# An antibody Fv against the gliding motility protein GldC

The starting design is an antibody Fv that sits across a largely helical face of bacterial GldC. All structures and binding effects described here are computed rather than measured, and may be mistaken.

Target sequence: MKQSEIKFTVSLDEEKVPVKLEWEASDSGMEGTKVCNATLLTIWDPNENTTLRIDLWTKDMLVDDMKRFFYENFFTLADTYQRATNDVELSSEIKKFATEFGKKAGILESTKL

Starting design: VH: EVQLQQSGPELVKPGASVKMSCKASGYLLLFQELHWVKQKPGQGLEWIGYIFLLDGDTKYNEKFKGKATLTSDKSSSTAYMELSSLTSEDSAVYYCARFGLRSYWGQGTLVTVSA VL: DIVMTQSPATLSVTPGDRVSLSCRASQSIGVDLHWYRQKSHESPRLLIKYAAQLDSGIPSRFSGSGSGSDFTLSINSVEPEDVGVYYCQNYVQYPFTFGSGTKLEIK

Modelled complex:
């Protein structure tokens, strides 16, 4: 049995607002600690049969970057869902929504009539 | 930057086997599927299958079951493909690649099967 | 398996021309269609993802359109560096099949 660790370190200012978020993953080929501006940690708790969330972002996370972060997450969630379930149809529906999200959020150009 | 570095060209005889490697560097590709693609000289691209480097989970195109075997070494971020019972139809360039929102391709490994 | 049909097989053009490359899927694939360009002796390079989204670093002269089963890659002003073979890829379900390619040449 091999074990690997993923660690997140949150630095707070005097008002307890995140100003720095760092992460590292041991024994994965990753070089040391990396800086990031946002993470959405989604955890399935098998004892409560529910999803837990830890949502962290720093002062440096721009609104436009947050919009792109969500946009990209919708596509990658759809791919993971398909791999885990083989549900091609619903995965495709998620991607259609993700495209509409990108248009409405100002990431993609909207189609005009 | 993420790079996929593939092993060098192979000249092999019919009936033999060959094992090639694809080493991931930079970004953590261990958490994503690593795909393999065949391209015969002057021809198009064929999907062989994938391996998920972290846990070794695999999926194969039915055309390549029994021909290709995908394995991984997660401690070195390296994937391997072994081709067995080689024939001239196996002469091709073989790519490893990541697909999806971010795409990366290795430089390819040329396999030449010659009597 | 989903069959991806590309046309034309070869396209000979003059620099500055506007061109369109066609890709048709044998069944609906929604927007799960990627376009790649492969230059001579190089690996394929992703150009357009999910039918219409340019990959990072791809010039704005490239565009993609379509959904369902009919897709188009367009170059609004071809440059000499655009020579190569263009492949579309089904990305909706395994096996992730590719089209046979469209070779773009400069006259």
């Amino acid at each position: 049995m091999k074990q690997s660790e993923i660690k997140f370190t949150v630095s707070l200012d005097e008002e307890k607002v995140p100003v720095k978020l760092e992460w590292e993953a041991s024994d994965s080929g990753m070089e040391g600690t990396k800086v990031c501006n946002a993470t959405l940690l989604t955890i399935w708790d098998p004892n409560e049969n529910t999803t837990l969330r830890i949502d962290l972002w720093t002062k440096d996370m721009l609104v436009d970057d947050m919009k792109r972060f969500f946009y990209e997450n919708f596509f990658t969630l759809a791919d993971t869902y398909q791999r885990a379930t083989n549900d091609v149809e619903l995965s495709s529906e998620i991607k259609k929504f993700a495209t509409e999200f990108g248009k409405k959020a100002g990431i993609l150009e909207s189609t005009k009539l | 930057e993420v790079q996929l570095q593939q092993s060098g060209p192979e000249l092999v005889k019919p009936g033999a086997s060959v094992k090639m490697s694809c080493k991931a560097s930079g970004y953590l590709l261990l958490f994503q599927e690593l795909h393999w693609v065949k391209q015969k000289p002057g021809q198009g691209l064929e999907w062989i299958g994938y391996i998920f480097l972290l846990d070794g989970d695999t999926k194969y195109n039915e055309k390549f079951k029994g021909k290709a075997t995908l394995t991984s070494d997660k401690s070195s971020s390296t994937a391997y493909m072994e081709l067995s019972s080689l024939t001239s139809e196996d002469s091709a360039v073989y790519y490893c690649a990541r697909f999806g929102l971010r795409s990366y391709w290795g430089q390819g490994t040329l396999v030449t099967v010659s009597a | 398996d989903i069959v991806m049909t590309q046309s034309p097989a070869t396209l000979s053009v003059t620099p500055g021309d506007r061109v369109s490359l066609s890709c048709r899927a044998s069944q609906s694939i929604g927007v799960d269609l990627h376009w790649y360009r492969q230059k001579s002796h190089e690996s394929p390079r992703l150009l357009i993802k999910y039918a219409a989204q340019l990959d990072s670093g791809i010039p704005s002269r490239f565009s993609g359109s379509g959904s369902g089963s009919d897709f188009t890659l367009s170059i609004n002003s071809v440059e000499p560096e655009d020579v190569g073979v263009y492949y579309c890829q089904n990305y909706v379900q395994y096996p992730f099949t590719f089209g046979s390619g469209t070779k773009l040449e400069i006259k």

Numbering runs sequentially along each chain. Binder residues are marked HC (heavy chain) or LC (light chain), and unmarked residues belong to the target.

HC L30 rests against the loop residue S28, while HC E33 and HC F52 meet R83, the former through a salt bridge. HC L101 and HC R102 converge on E72. LC D32 pairs with K95, LC Y50 lies against F75 and K95, and LC Q53 reaches Y71 and L108. LC V92 makes a backbone hydrogen bond with Q82, and LC Q93 touches V88.

Each design is made from, and compared with, the best one so far, called the template.

## CDR-L2 and its neighbours

HC L30E with LC Y50T seems, in the prediction, to hurt binding. The variant cannot be placed reliably, so only the original contacts can guide interpretation. In CDR-H1, a charge replaces the leucine beside S28. In CDR-L2, threonine is probably too short to reproduce the tyrosine's packing against F75 and K95 or its hydrogen bond to D79. Either change could be responsible.

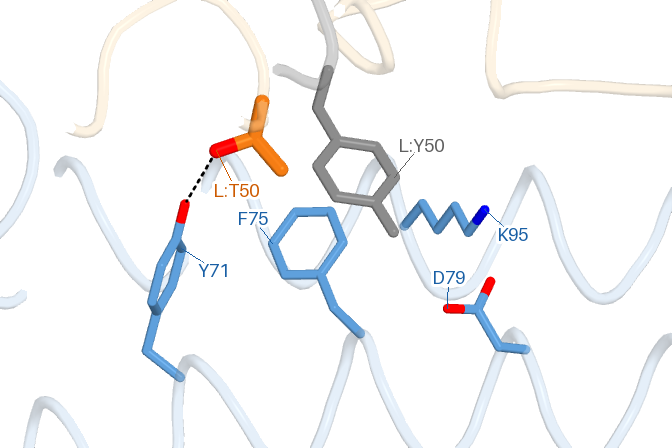
LC Y50T is shown with target Y71, F75, D79 and K95, with the old side chain in gray, the new one in orange and target residues in blue. The close-ups each come from a single predicted structure, whose polar contacts are dashed; only those that persist from model to model count as bonds in the text.

With LC Q53F, the binder is predicted to bind less readily. The glutamine hydrogen-bonds to Y71 and leans on L108, whereas the variant has no dependable pose. Phenylalanine could suit a leucine neighbour but cannot make that hydrogen bond, which suggests that the site needs a polar group.

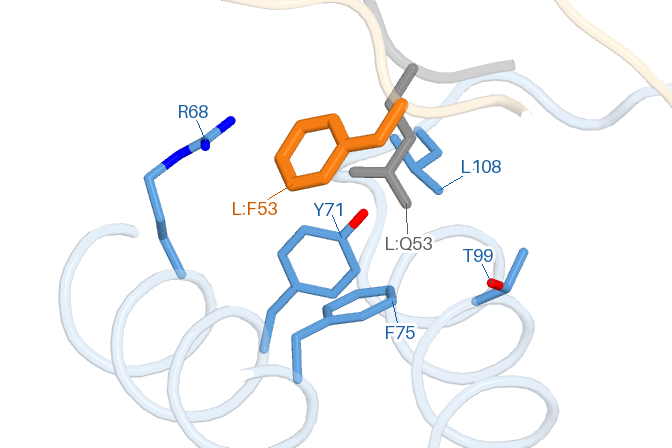
LC Q53F is shown with target R68, Y71, F75, T99 and L108.

LC D32E/Y50S/Y91F is expected to lower affinity, and its placement is uncertain. Glutamate keeps the CDR-L1 charge that pairs with K95 but lengthens its reach, and serine removes the ring beside F75. LC Y91, in CDR-L3, only grazes D79 and K95 before losing its hydroxyl. All three positions border K95, and their effects cannot be separated.

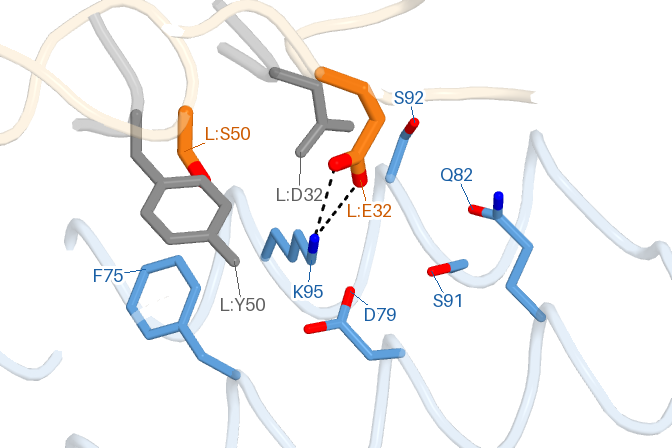
LC D32E/Y50S is shown with target F75, D79, Q82, S91, S92 and K95.

## Around R83 and W23

Predicted binding by the HC Y50L/F52W variant trails that of the template. Both CDR-H2 residues originally face R83, HC F52 closely and HC Y50 only marginally. Aromatic rings can lie favorably along an arginine, so removing one and enlarging the other may spoil the fit, although no trustworthy pose emerges to show this.

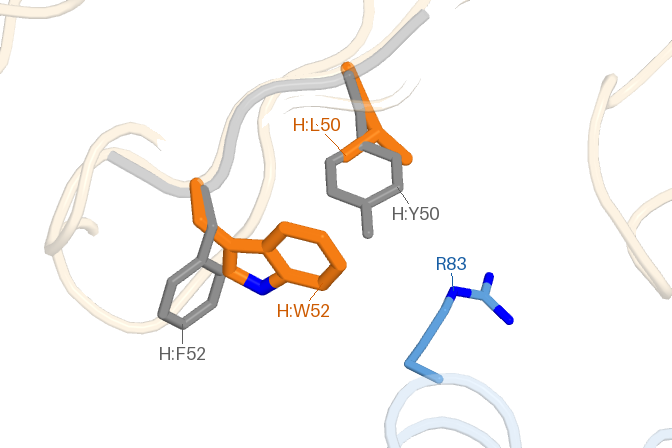
HC Y50L/F52W is shown with target R83.

The binder bearing HC L28M with LC Y94H is modelled to engage the target about as tightly as the template does. HC L28 just brushes W23, LC Y94 just brushes R83, and neither replacement keeps a consistent contact. Such glancing contacts appear to contribute little, and the changes are not kept.

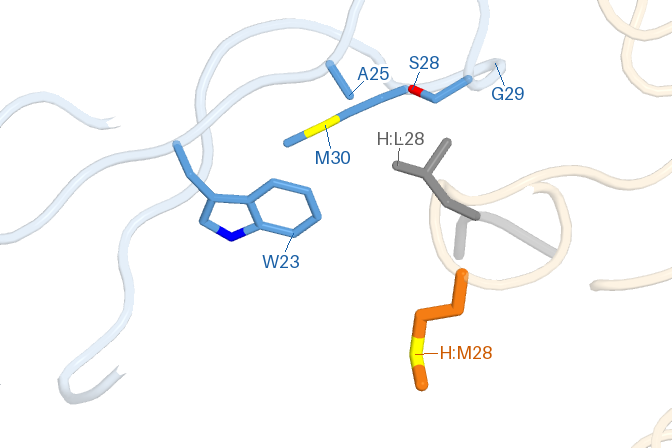
HC L28M is shown with target W23, A25, S28, G29 and M30.

## The helical surface from Y71 to K95

For binding, LC D32S/Q53L is computed to be detrimental, and the complex is left poorly defined. Serine gives up the salt bridge to K95, while leucine, like phenylalanine before it, cannot hydrogen-bond to Y71. The result fits a polar requirement at LC position 53, but says little about the serine alone.

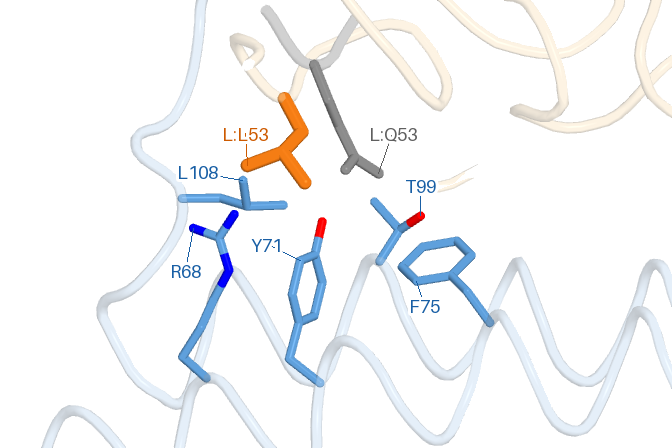
LC Q53L is shown with target R68, Y71, F75, T99 and L108.

LC D32T/Y91I appears to hurt predicted binding. Threonine removes the charge facing K95, and isoleucine puts a branched aliphatic group where a ring skirts D79 and K95. Lost attraction and altered loop packing are both plausible causes, and there is no reliable model to distinguish them.

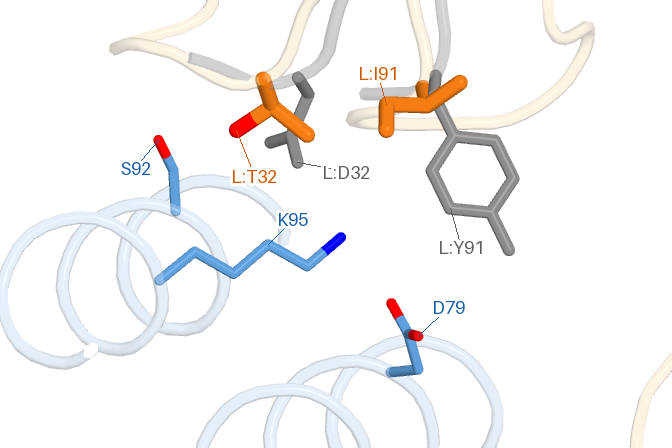
LC D32T/Y91I is shown with target D79, S92 and K95.

Given HC Y50R/L101I and LC Y50D, the binder is predicted to bind less readily. Its orientation is unresolved, but each change carries a chemical risk. Arginine brings positive charge near R83, isoleucine reshapes the CDR-H3 contact with E72, and aspartate replaces the ring against F75 with an acid near D79.

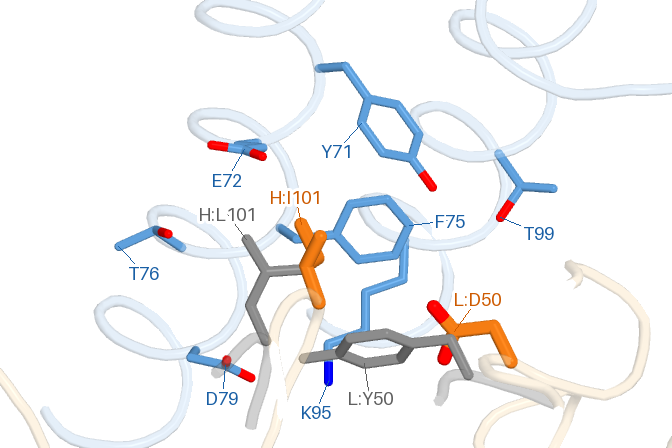
HC L101I and LC Y50D are shown with target Y71, E72, F75, T76, D79, K95 and T99.

HC L30K with LC Y50D is expected to reduce affinity, again without a credible pose. Lysine places a charge at the S28 contact, and any attraction between the aspartate and K95 is evidently not enough to offset the pair's costs. Every design that shortens LC Y50 has fared worse, which suggests that the ring matters, although it is never changed alone. The starting design remains the template.

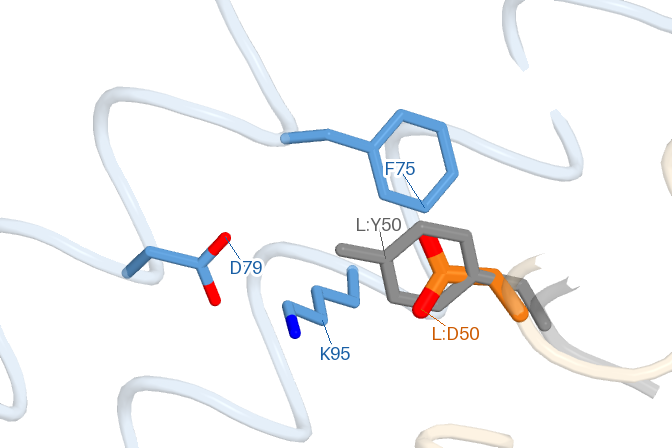
LC Y50D is shown with target F75, D79 and K95.

## The flanks of the interface

Predicted binding by the LC A52E variant surpasses that of the template. The CDR-L2 alanine has no consistent target contact, whereas glutamate reaches across T99 and forms a salt bridge with K103. That pairing apparently outweighs the nearby negative charge of E100. The pose also shifts, bringing HC L30 against G29 and M30, and HC F31 against M30, so some of the gain may arise there. This design becomes the template.

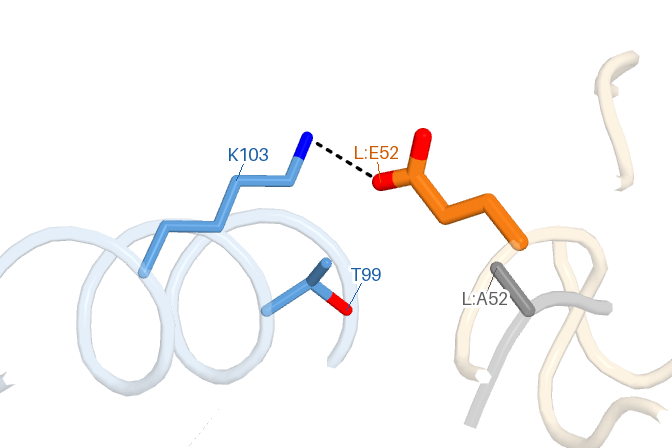
LC A52E is shown with target T99 and K103.

The binder bearing HC L30F is modelled to engage the target roughly as tightly as the template does. The ring settles against S28 instead of G29 and M30. HC F31 loses M30, and the framework residue HC K74 loses both its contact with S28 and its hydrogen bond to the D27 backbone. The contacts do not explain why these losses cost so little. Leucine is retained.

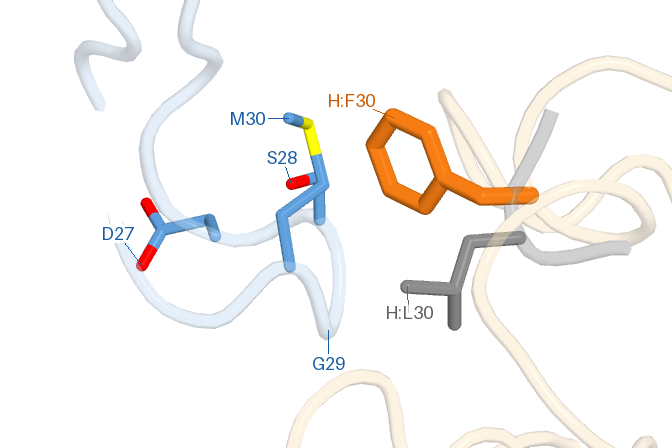
HC L30F is shown with target D27, S28, G29 and M30.

LC G30Y/D32S is predicted to be beneficial for binding. Where glycine only skims S92, tyrosine spreads over V88, E89 and S92, and elsewhere LC Q53 gains contact with T99. Serine forfeits the K95 salt bridge and keeps only a faint contact, but it also removes a negative charge that lies close to D79 in the template. Added packing and relieved repulsion may both help, and neither is isolated. The salt bridge is evidently dispensable in this setting, and both changes enter the template.

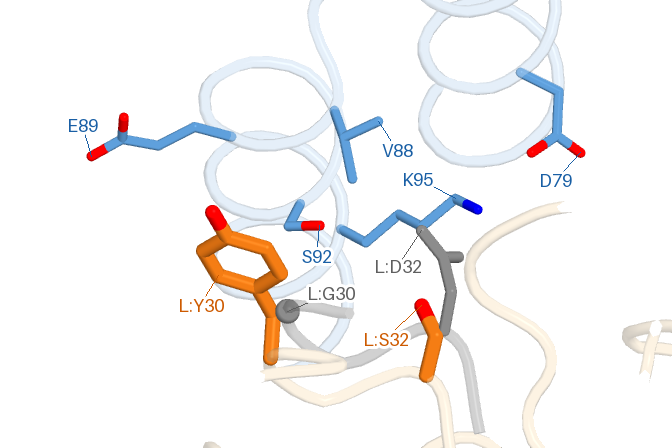
LC G30Y/D32S is shown with target D79, V88, E89, S92 and K95.

HC E33W seems to hurt binding severely in the prediction. This CDR-H1 glutamate, originally paired with R83, has no stable target contact in the current template, so a lost salt bridge is an unlikely explanation. The bulky indole may be hard to accommodate among these particular neighbours, but the variant yields no firm pose and the cause stays open.

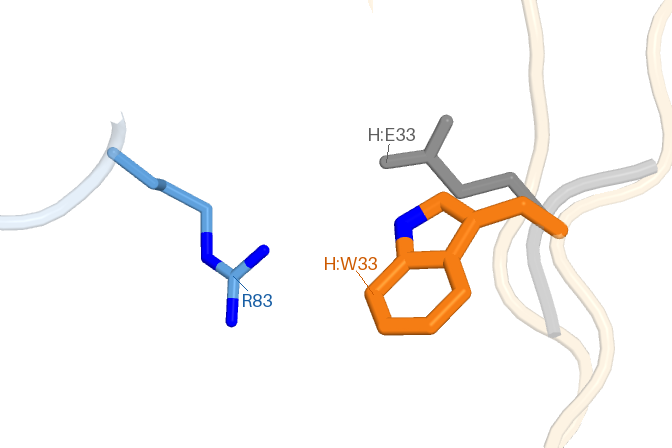
HC E33W is shown with target R83, with the variant laid onto the earlier design's pose.

With the reversion LC E52A, the binder is predicted to bind far less readily. Alanine loses the K103 salt bridge and makes no lasting contact of its own. Other contacts go too: HC L30 with M30, LC Y30 with V88, and LC Q53 with T99. The glutamate therefore seems to steady the whole pose, and it stays in the template.

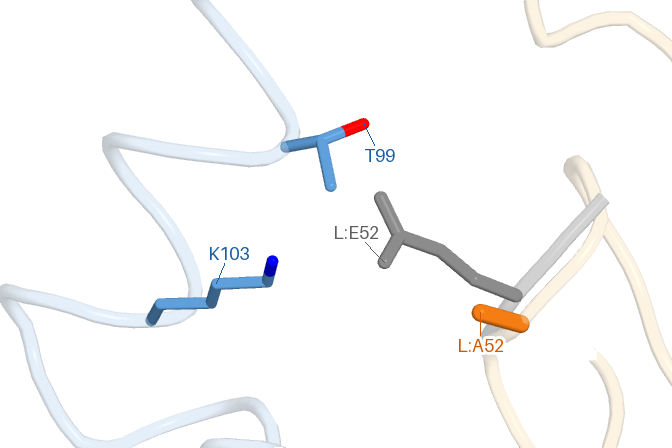
LC E52A is shown with target T99 and K103.

HC L30I/E33W with LC V31I is expected to raise affinity. HC I30 adds S28 to the leucine's contacts with G29 and M30, and HC W33 now lies against R83. LC I31 rests on K95 and K96, which valine only grazes, and its extra carbon plausibly suits their aliphatic stems. Since HC E33W alone fares so poorly, one or both isoleucines presumably allow the tryptophan to fit, though the contacts do not show how. All three changes are kept.

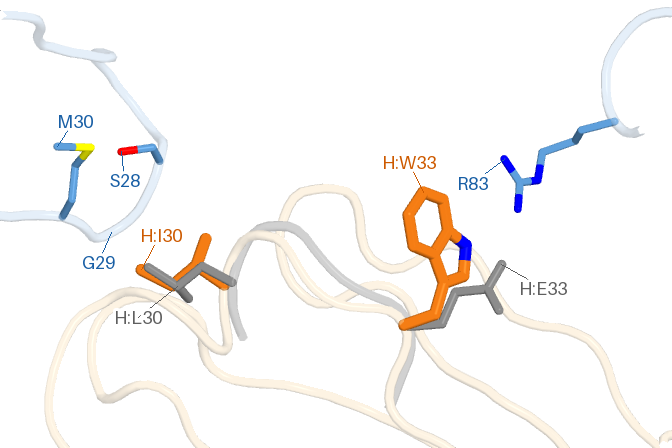
HC L30I/E33W is shown with target S28, G29, M30 and R83.

## The interface as a whole

This last design is the best overall, with a confidently modelled interface and predicted binding far better than at the start. It carries HC L30I/E33W and LC G30Y/V31I/D32S/A52E.

Final design: VH: EVQLQQSGPELVKPGASVKMSCKASGYLLIFQWLHWVKQKPGQGLEWIGYIFLLDGDTKYNEKFKGKATLTSDKSSSTAYMELSSLTSEDSAVYYCARFGLRSYWGQGTLVTVSA VL: DIVMTQSPATLSVTPGDRVSLSCRASQSIYISLHWYRQKSHESPRLLIKYAEQLDSGIPSRFSGSGSGSDFTLSINSVEPEDVGVYYCQNYVQYPFTFGSGTKLEIK

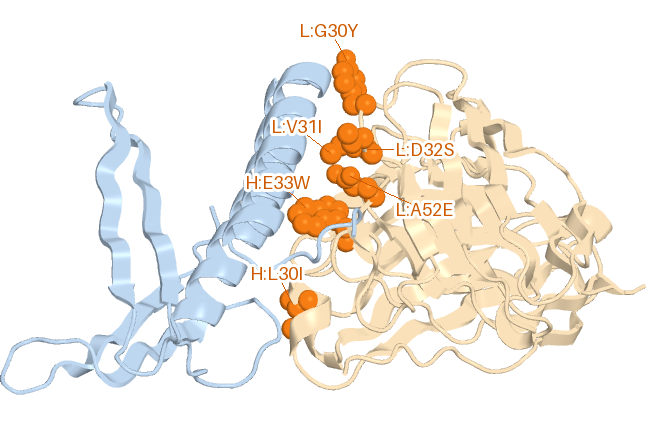
The whole final complex is shown with the target in pale blue, the binder in pale orange and the side chains that differ from the start as orange spheres.

The predictions most clearly favor an acid at LC position 52 that reaches K103, and a hydrogen-bonding side chain at LC position 53 facing Y71 and T99. Along the helices, they favor aromatic rings at LC position 50, against F75 and K95, and at LC position 30, over V88, E89 and S92. Isoleucine at LC position 31 and a small neutral residue at LC position 32 suit the region around K95, although both are supported only in combination.

On the other chain, the models favor hydrophobic residues at HC positions 30 and 31 against the loop from S28 to M30, with HC F31 also reaching W23. HC L101 covers Y71, E72 and F75, and HC R102 pairs with E72. Tryptophan at HC position 33 suits R83, but is favored only alongside the accompanying isoleucine changes.

The predictions argue against removing the LC E52 charge, making LC position 53 nonpolar or introducing HC W33 alone. On the weaker evidence of combined changes, they also discourage shortening LC Y50, placing a charge at HC position 30 and replacing the CDR-H2 rings near R83.